# Interface mutations in an antibody Fv modelled against a Desulfovibrio copper chaperone

Target, a copper chaperone from Desulfovibrio: MKKLNVTGMHCGRCKAAVEEAAGKVPGVRSPVADPAAGLLSYEESAPVDREELKKAIQDTGFDVE

Starting Fv: VH: QVQLVQSGAEVKKPGASVKVSCKAFGYTFTDAKIHWVRQAPGQGLEWVGWIAPKNGETNYAQKFQGRVTMTRDTSISTAYMELSRLRSDDTAVYYCARKNKYNLALDIWGQGTMVTVSS VL: DIQMTQSPSSVSASVGDRVTIACRASESIYVLLNWYQQRPGKAPQLLIYAADFLESGVPSRFSGSGSGTDFTLTINSLQPEDFATYYCQQAYIKSPTFGGGTKLEIK

Predicted starting complex, target first:
Amino acid sequence: MKKLNVTGMHCGRCKAAVEEAAGKVPGVRSPVADPAAGLLSYEESAPVDREELKKAIQDTGFDVE
Amino acid sequence: QVQLVQSGAEVKKPGASVKVSCKAFGYTFTDAKIHWVRQAPGQGLEWVGWIAPKNGETNYAQKFQGRVTMTRDTSISTAYMELSRLRSDDTAVYYCARKNKYNLALDIWGQGTMVTVSS
Amino acid sequence: DIQMTQSPSSVSASVGDRVTIACRASESIYVLLNWYQQRPGKAPQLLIYAADFLESGVPSRFSGSGSGTDFTLTINSLQPEDFATYYCQQAYIKSPTFGGGTKLEIK
Repeated sequence: MKKLNVTGMHCGRCKAAVEEAAGKVPGVRSPVADPAAGLLSYEESAPVDREELKKAIQDTGFDVE
Repeated sequence: QVQLVQSGAEVKKPGASVKVSCKAFGYTFTDAKIHWVRQAPGQGLEWVGWIAPKNGETNYAQKFQGRVTMTRDTSISTAYMELSRLRSDDTAVYYCARKNKYNLALDIWGQGTMVTVSS
Repeated sequence: DIQMTQSPSSVSASVGDRVTIACRASESIYVLLNWYQQRPGKAPQLLIYAADFLESGVPSRFSGSGSGTDFTLTINSLQPEDFATYYCQQAYIKSPTFGGGTKLEIK
């Protein structure tokens, strides 16, 4: 289980956008966003390029730490 | 209190450049992106681009690529937008606005800077 | 880019009326839609974020709704100070776009 800090998820309806963006990155499985914690959790089916994941989320309106 | 204060009105001729400043007060300048939005007389809002003050990263609307440069000086909490090769249809009020990273909205706006381009 | 289409472009209404303003996105933006009010000669001000959350200090007569591509702003019991132009704006991708605006005129 890997984690990434993501800000801007105000409610449960916003989390789907983050999960969709993360899910497009090769190797990311079961992305789950937690708006209250400001976290994206995911599993790896193959090694995930963490910078590619950050960019995929940064191409949305959300921020990554 | 949180505010953005912009530089004063500018009158320019076609082909010139203009640089508008936006000074932040009441919050940590590097914590939020600054967006630039313009409004031609009687028209709607048009997004120009943003700058991330922490690292200087920018993102420009395709329409302005090659003519706009956004910079910042973190030591004085100030963002800048420079638009070159001005033409009459660049006449507009130029706003800076802070993007709130928690709700993703432009929650604080500057007062606007009128830029008039006329021959 | 995601295009935002507002309708109507203008509306004339009386104090006390209920007014609705529509905003449509060219593709799903989930709930990542903001509304702004701009009074004549003033900078825009945030009204609503994430489709239906009121910004602090915004009167409860304002409400937002929608998800996906179709959104509405509703003003219940229109007041004289609501005479302004209203803009929607998508916050889904890093390059935001605004709707064309709806000018609300008091009859």

All structures and binding effects described here were predicted by computation, and none was measured. Residues are numbered sequentially along each chain, with binder residues marked VH or VL.

The site on the target comprised a loop from Thr7 to Cys11, a helical face from Arg13 to Glu20, and a stretch from Gln58 to Glu65 where a helix ran into a loop. In the starting model, VH met target Gly8 and Gly61 to Asp63, while VL covered target His10, Cys11, the helical face and Asp59 to Phe62. Each round mutated the best design so far, called the baseline, and was compared with it.

## CDR-L2, CDR-L3 and CDR-H3

In round 1, after VL aspartate 52 to tryptophan and VL tyrosine 92 to asparagine, predicted affinity fell sharply relative to the baseline. VL Asp52 had formed a salt bridge with target Arg13. VL Tyr92 had rested against target Ala17, hydrogen-bonded to Glu20 and shared a backbone hydrogen bond with Gly61. The variant could not be placed reliably on the target. Loss of the charge pair or of the packing could have been responsible, and both mutations were discarded.

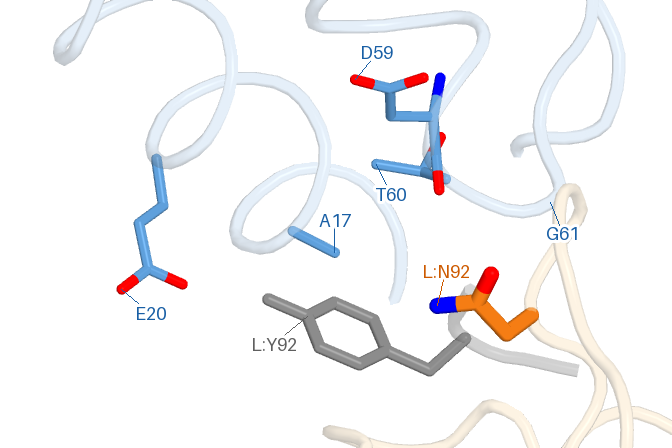
VL tyrosine 92 to asparagine, overlaid on the earlier pose, with the old side chain gray, the new one orange, and target Ala17, Glu20 and Asp59 to Gly61 blue. Throughout, dashed lines are the polar contacts of just the one model drawn; only those that persist from model to model count as bonds in the text.

In round 2, introducing VH lysine 101 to arginine and VL isoleucine 93 to arginine raised predicted affinity, and both entered the baseline. VH residue 101 kept its backbone hydrogen bond with target Gly8, and VL residue 93 still only grazed target Asp59, Thr60 and Gly61. Arginine may have suited this acidic neighbourhood, but the unchanged contacts did not explain the gain or assign it to either mutation.

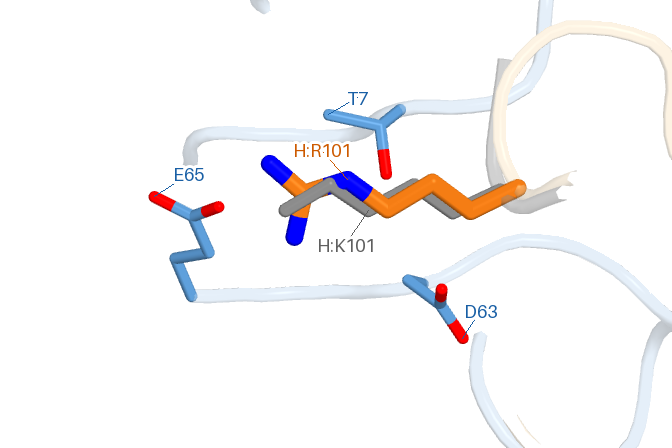
VH lysine 101 to arginine, with target Thr7, Asp63 and Glu65.

Round 3 tested VH arginine 101 to tyrosine, which, according to the model, likely weakened binding greatly. The arginine had bonded to target Gly8 through its backbone, whereas the variant had no dependable binding geometry. Tyrosine offers the same backbone groups, so the loss suggested a preference for a flexible, positive side chain near target Asp63 and Glu65. Arginine stayed.

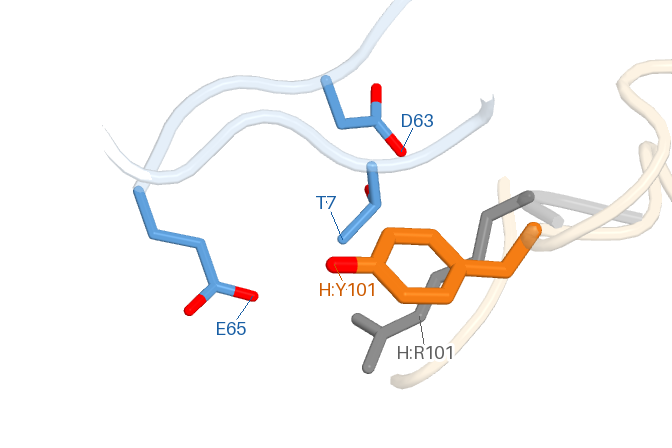
VH arginine 101 to tyrosine, overlaid on the earlier pose, with target Thr7, Asp63 and Glu65.

With VL alanine 91 to isoleucine, in round 4, the Fv was predicted to bind far more loosely. The alanine had only brushed target Gly61, yet no well-defined complex emerged once it was replaced. A larger, branched side chain may have crowded its neighbours and displaced CDR-L3. The mutation was dropped.

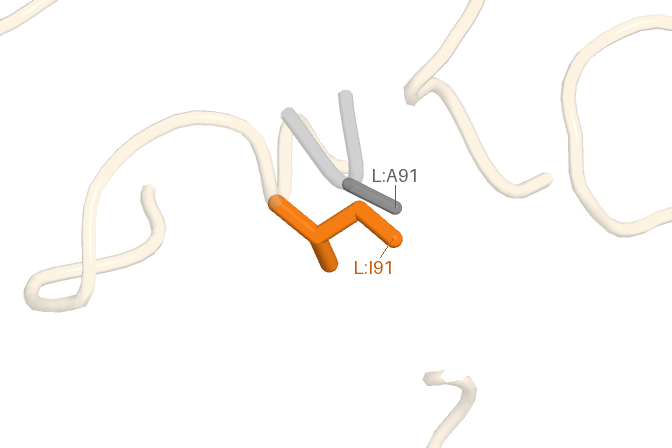
VL alanine 91 to isoleucine, with no target residue close enough to be drawn.

## CDR-L1 and CDR-L3 at the target helices

Round 5 paired VL tyrosine 30 to phenylalanine with VL lysine 94 to asparagine, a predicted upgrade to binding that became the baseline. In the preceding model VL Tyr30 had lain against target Ala16 and Ala17; phenylalanine kept those contacts and also packed against Glu20. VL Asn94 preserved the packing against target Asp59 and the backbone hydrogen bonds with Asp59 and Thr60. It gave up the lysine's salt bridge to Asp59, but added a hydrogen bond to the backbone of target Gln58 and removed a positive charge from beside target Lys55. This round alone could not apportion the gain.

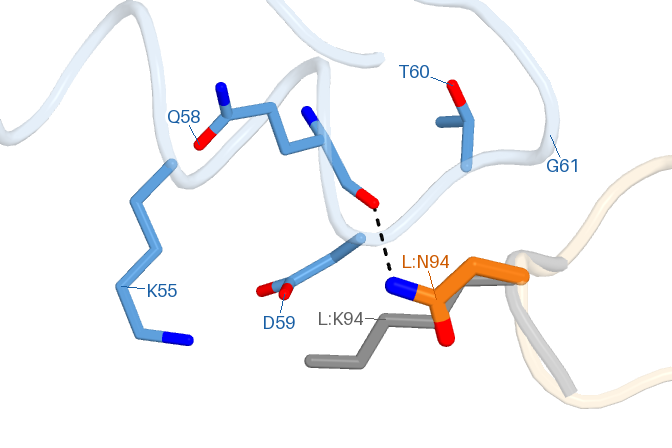
VL lysine 94 to asparagine, with target Lys55 and Gln58 to Gly61.

Round 6, the reversal of VL asparagine 94 to lysine, left computed affinity about level with the baseline. The salt bridge with target Asp59 returned and the bond to Gln58 disappeared, apparently an even trade. This pointed to VL Phe30 as the likelier source of the previous gain. The baseline kept VL Asn94.

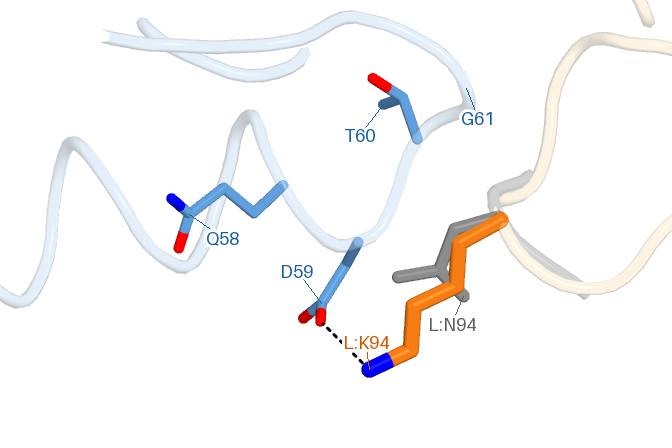
VL asparagine 94 to lysine, with target Gln58, Asp59, Thr60 and Gly61.

In round 7, following VL phenylalanine 30 to histidine and VL alanine 91 to serine, predicted affinity decreased. VL His30 retained the packing against target Ala16, Ala17 and Glu20 and added a hydrogen bond to Glu20. VL Ser91, like alanine, scarcely reached target Gly61. Elsewhere, VH Tyr102 lost its contact with target Thr7, so a shift across the interface may have outweighed the new bond. The pair was not adopted.

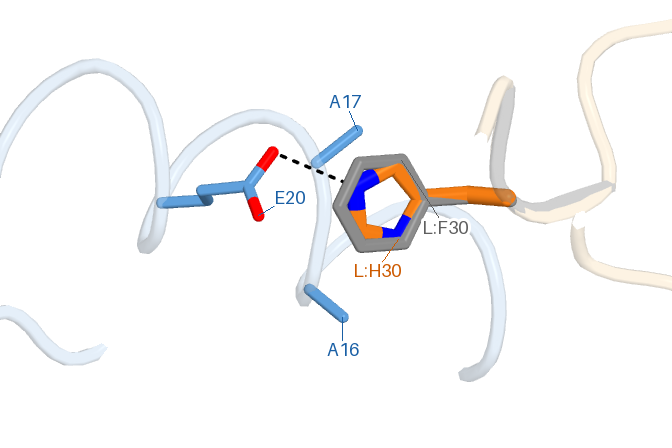
VL phenylalanine 30 to histidine, with target Ala16, Ala17 and Glu20.

## Contacts around target Asp59 to Asp63

In round 8, introducing VH leucine 104 to phenylalanine and VL asparagine 94 to lysine lowered predicted affinity steeply. VH Leu104 had nestled against target Gly8, Gly61 and Phe62, and VL Asn94 had bonded to the backbone from target Gln58 to Thr60. The variant's placement was too uncertain to assign contacts. Because the lysine alone had been neutral on this baseline, the probable cause was an aromatic ring too bulky for the leucine's space. Neither mutation was kept.

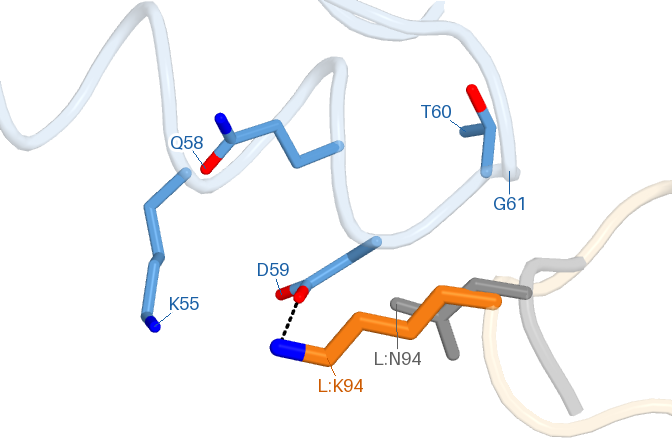
VL asparagine 94 to lysine, with target Lys55 and Gln58 to Gly61.

For VH lysine 33 to histidine, in round 9, the model indicated that binding was likely diminished. The lysine had formed a salt bridge with target Asp63, while histidine made no persistent contact. Shorter and mostly uncharged at neutral pH, it presumably could not replace that pairing. Lysine remained.

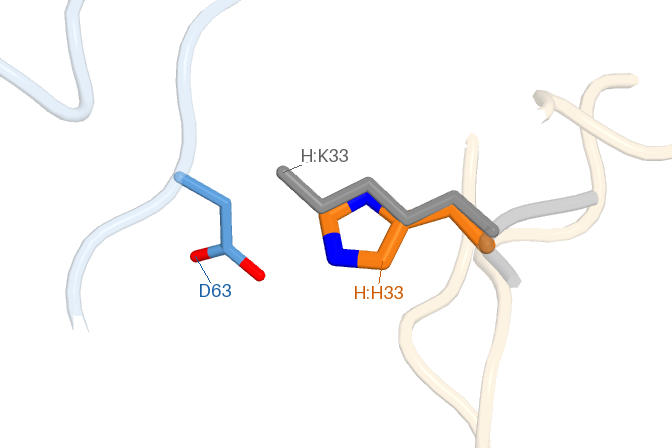
VH lysine 33 to histidine, with target Asp63.

## The surface facing target His10 to Glu20

With VL tyrosine 49 to phenylalanine and VL tyrosine 92 to glutamate, in round 10, the Fv was expected to bind much more loosely. VL Tyr49, a framework residue, had leaned on target His10, and VL Tyr92 had engaged target Ala17, Glu20 and Gly61. No trustworthy arrangement was obtained for the variant. Repulsion between the new glutamate and target Glu20 was plausible, although the hydroxyl removed at VL position 49 might also have mattered. The baseline was unchanged.

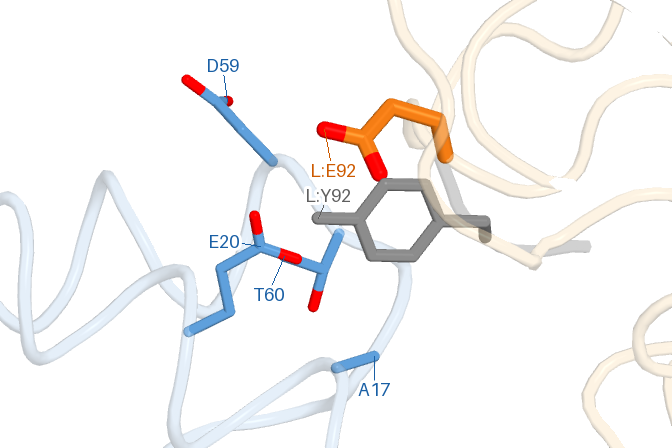
VL tyrosine 92 to glutamate, with target Ala17, Glu20, Asp59 and Thr60.

Round 11 combined VH alanine 32 to histidine with VL phenylalanine 30 to histidine, which amounted to an upgrade in modelled binding. Both were carried forward. VL His30 again added a hydrogen bond to target Glu20 while preserving the ring's packing on the helix. VH residue 32 had no stable target contact before or after. Since VL His30 had also appeared in the weaker variant of round 7, its partner evidently mattered: VL Ser91 may have been harmful, VH His32 indirectly helpful, or both.

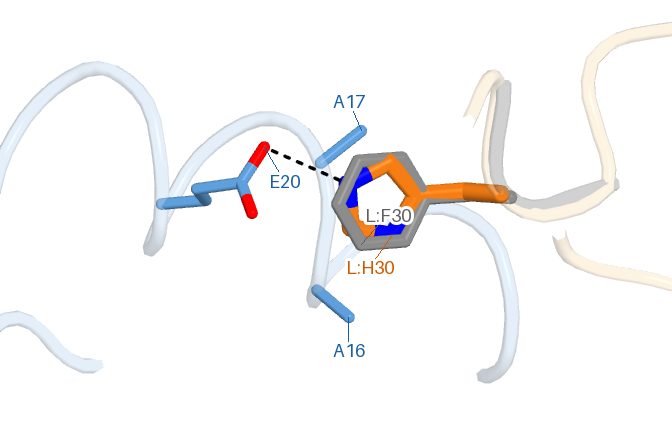
VL phenylalanine 30 to histidine, beside target Ala16, Ala17 and Glu20.

Round 12, VL tyrosine 92 to lysine, left predicted affinity far below the baseline and was rejected. The tyrosine's contacts with target Ala17, Glu20 and Gly61 gave way to a poorly defined complex. Although lysine might have paired with Glu20, the result suggested that a charge was costly where the ring had covered the nonpolar Ala17.

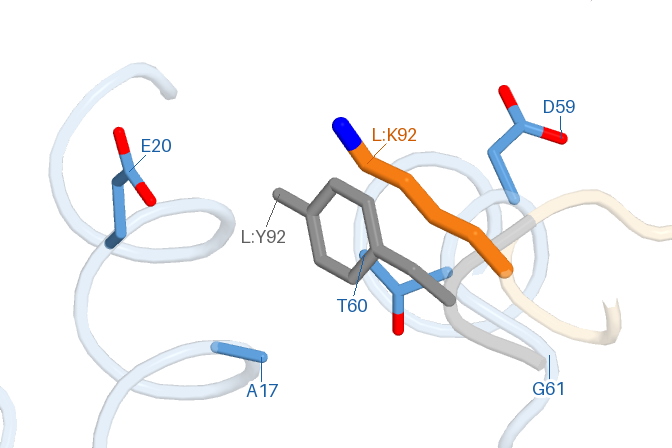
VL tyrosine 92 to lysine, with target Ala17, Glu20 and Asp59 to Gly61.

In round 13, after VL phenylalanine 53 to tyrosine and VL asparagine 94 to lysine, computed affinity was roughly maintained. Either ring at VL position 53 lay against target His10 and Cys11, and the added hydroxyl made no new bond. VL Lys94 again exchanged the hydrogen bond to target Gln58 for a salt bridge with Asp59. Both mutations appeared tolerated, but neither was retained.

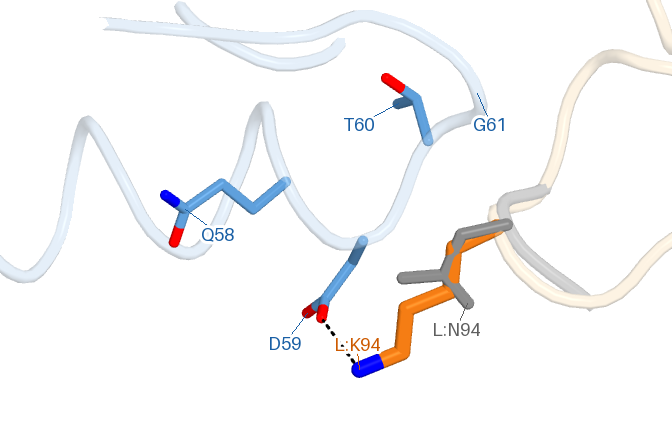
VL asparagine 94 to lysine, beside target Gln58 to Gly61.

In round 14, introducing VH leucine 104 to serine and VL phenylalanine 53 to leucine greatly reduced predicted affinity. The variant had no reliable orientation on the target. Serine probably left a gap where VH Leu104 had met target Gly8, Gly61 and Phe62, while leucine lacked the flat ring that had covered target His10 and Cys11. The two effects could not be separated, and the baseline stood.

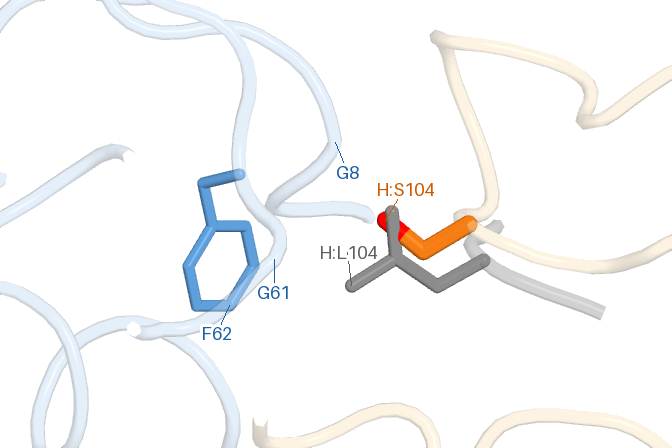
VH leucine 104 to serine, with target Gly8, Gly61 and Phe62.

Round 15 tested VL tyrosine 92 to methionine, which by the model's account likely enhanced binding and so joined the baseline. Methionine kept the packing against target Ala17 and the backbone hydrogen bond with Gly61, but lost the hydrogen bond to Glu20. That bond and the aromatic ring thus appeared dispensable. A preference for a sizeable, largely nonpolar side chain would also fit the results with asparagine, glutamate and lysine, and methionine's flexibility may have allowed a closer fit.

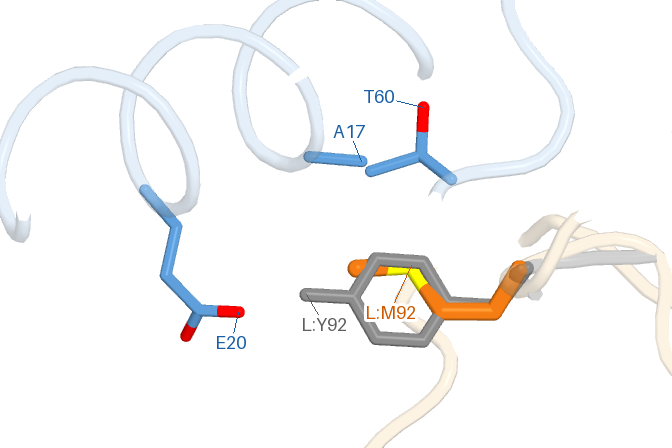
VL tyrosine 92 to methionine, with target Ala17, Glu20 and Thr60.

With VH asparagine 103 to glutamine and VL tyrosine 49 to lysine, in round 16, the Fv was predicted to bind more loosely. In the baseline both residues had packed against target His10, and the tyrosine had also hydrogen-bonded to it. VH Gln103 only skimmed His10, VL Lys49 made no lasting contact, and VL Phe53 lost its own contact with His10. The loss probably reflected the opening of this cluster, and neither mutation was kept.

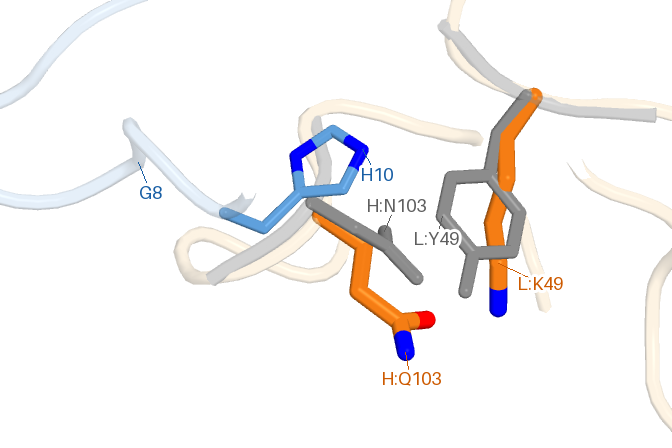
VH asparagine 103 to glutamine and VL tyrosine 49 to lysine, with target Gly8 and His10.

## The whole interface

The best design overall came from round 15 and was predicted to bind far better than the start. It differed by VH His32 and Arg101 and by VL His30, Met92, Arg93 and Asn94. In its confidently modelled interface, VH Arg101 also packed against target Thr7 and formed salt bridges with Asp63 and Glu65, contacts not seen when it was introduced.

Final Fv: VH: QVQLVQSGAEVKKPGASVKVSCKAFGYTFTDHKIHWVRQAPGQGLEWVGWIAPKNGETNYAQKFQGRVTMTRDTSISTAYMELSRLRSDDTAVYYCARKNRYNLALDIWGQGTMVTVSS VL: DIQMTQSPSSVSASVGDRVTIACRASESIHVLLNWYQQRPGKAPQLLIYAADFLESGVPSRFSGSGSGTDFTLTINSLQPEDFATYYCQQAMRNSPTFGGGTKLEIK

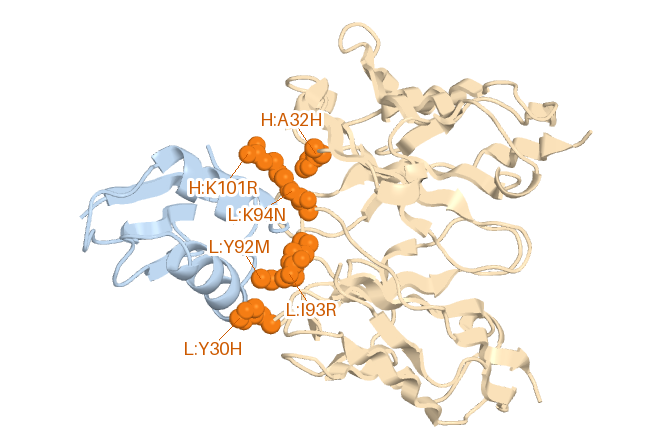
The final complex, with the target pale blue, the binder pale orange and the side chains that differ from the start as orange spheres.

The predictions favored nonpolar side chains at the centre: leucine at VH 104 against target Gly8, Gly61 and Phe62, methionine at VL 92 against target Ala17, and a small alanine at VL 91. Around these they favored complementary charges, with VH Lys33 and Arg101 facing target Asp63 and Glu65 and, less certainly, VL Asp52 facing target Arg13. Target His10 was best enclosed by VH Asn103, VL Tyr49 and an aromatic ring at VL 53. A ring also suited VL 30, where histidine could bond to target Glu20. VL 94 accepted asparagine or lysine, both of which kept the backbone bonds to target Asp59 and Thr60.

The predictions disfavored removing the positive charge at VH 33 or 101, adding bulk at VL 91 and placing lysine at VL 92. On the weaker evidence of paired mutations, they also argued against asparagine or glutamate at VL 92, a much larger or smaller residue at VH 104, and disturbing the side chains around target His10.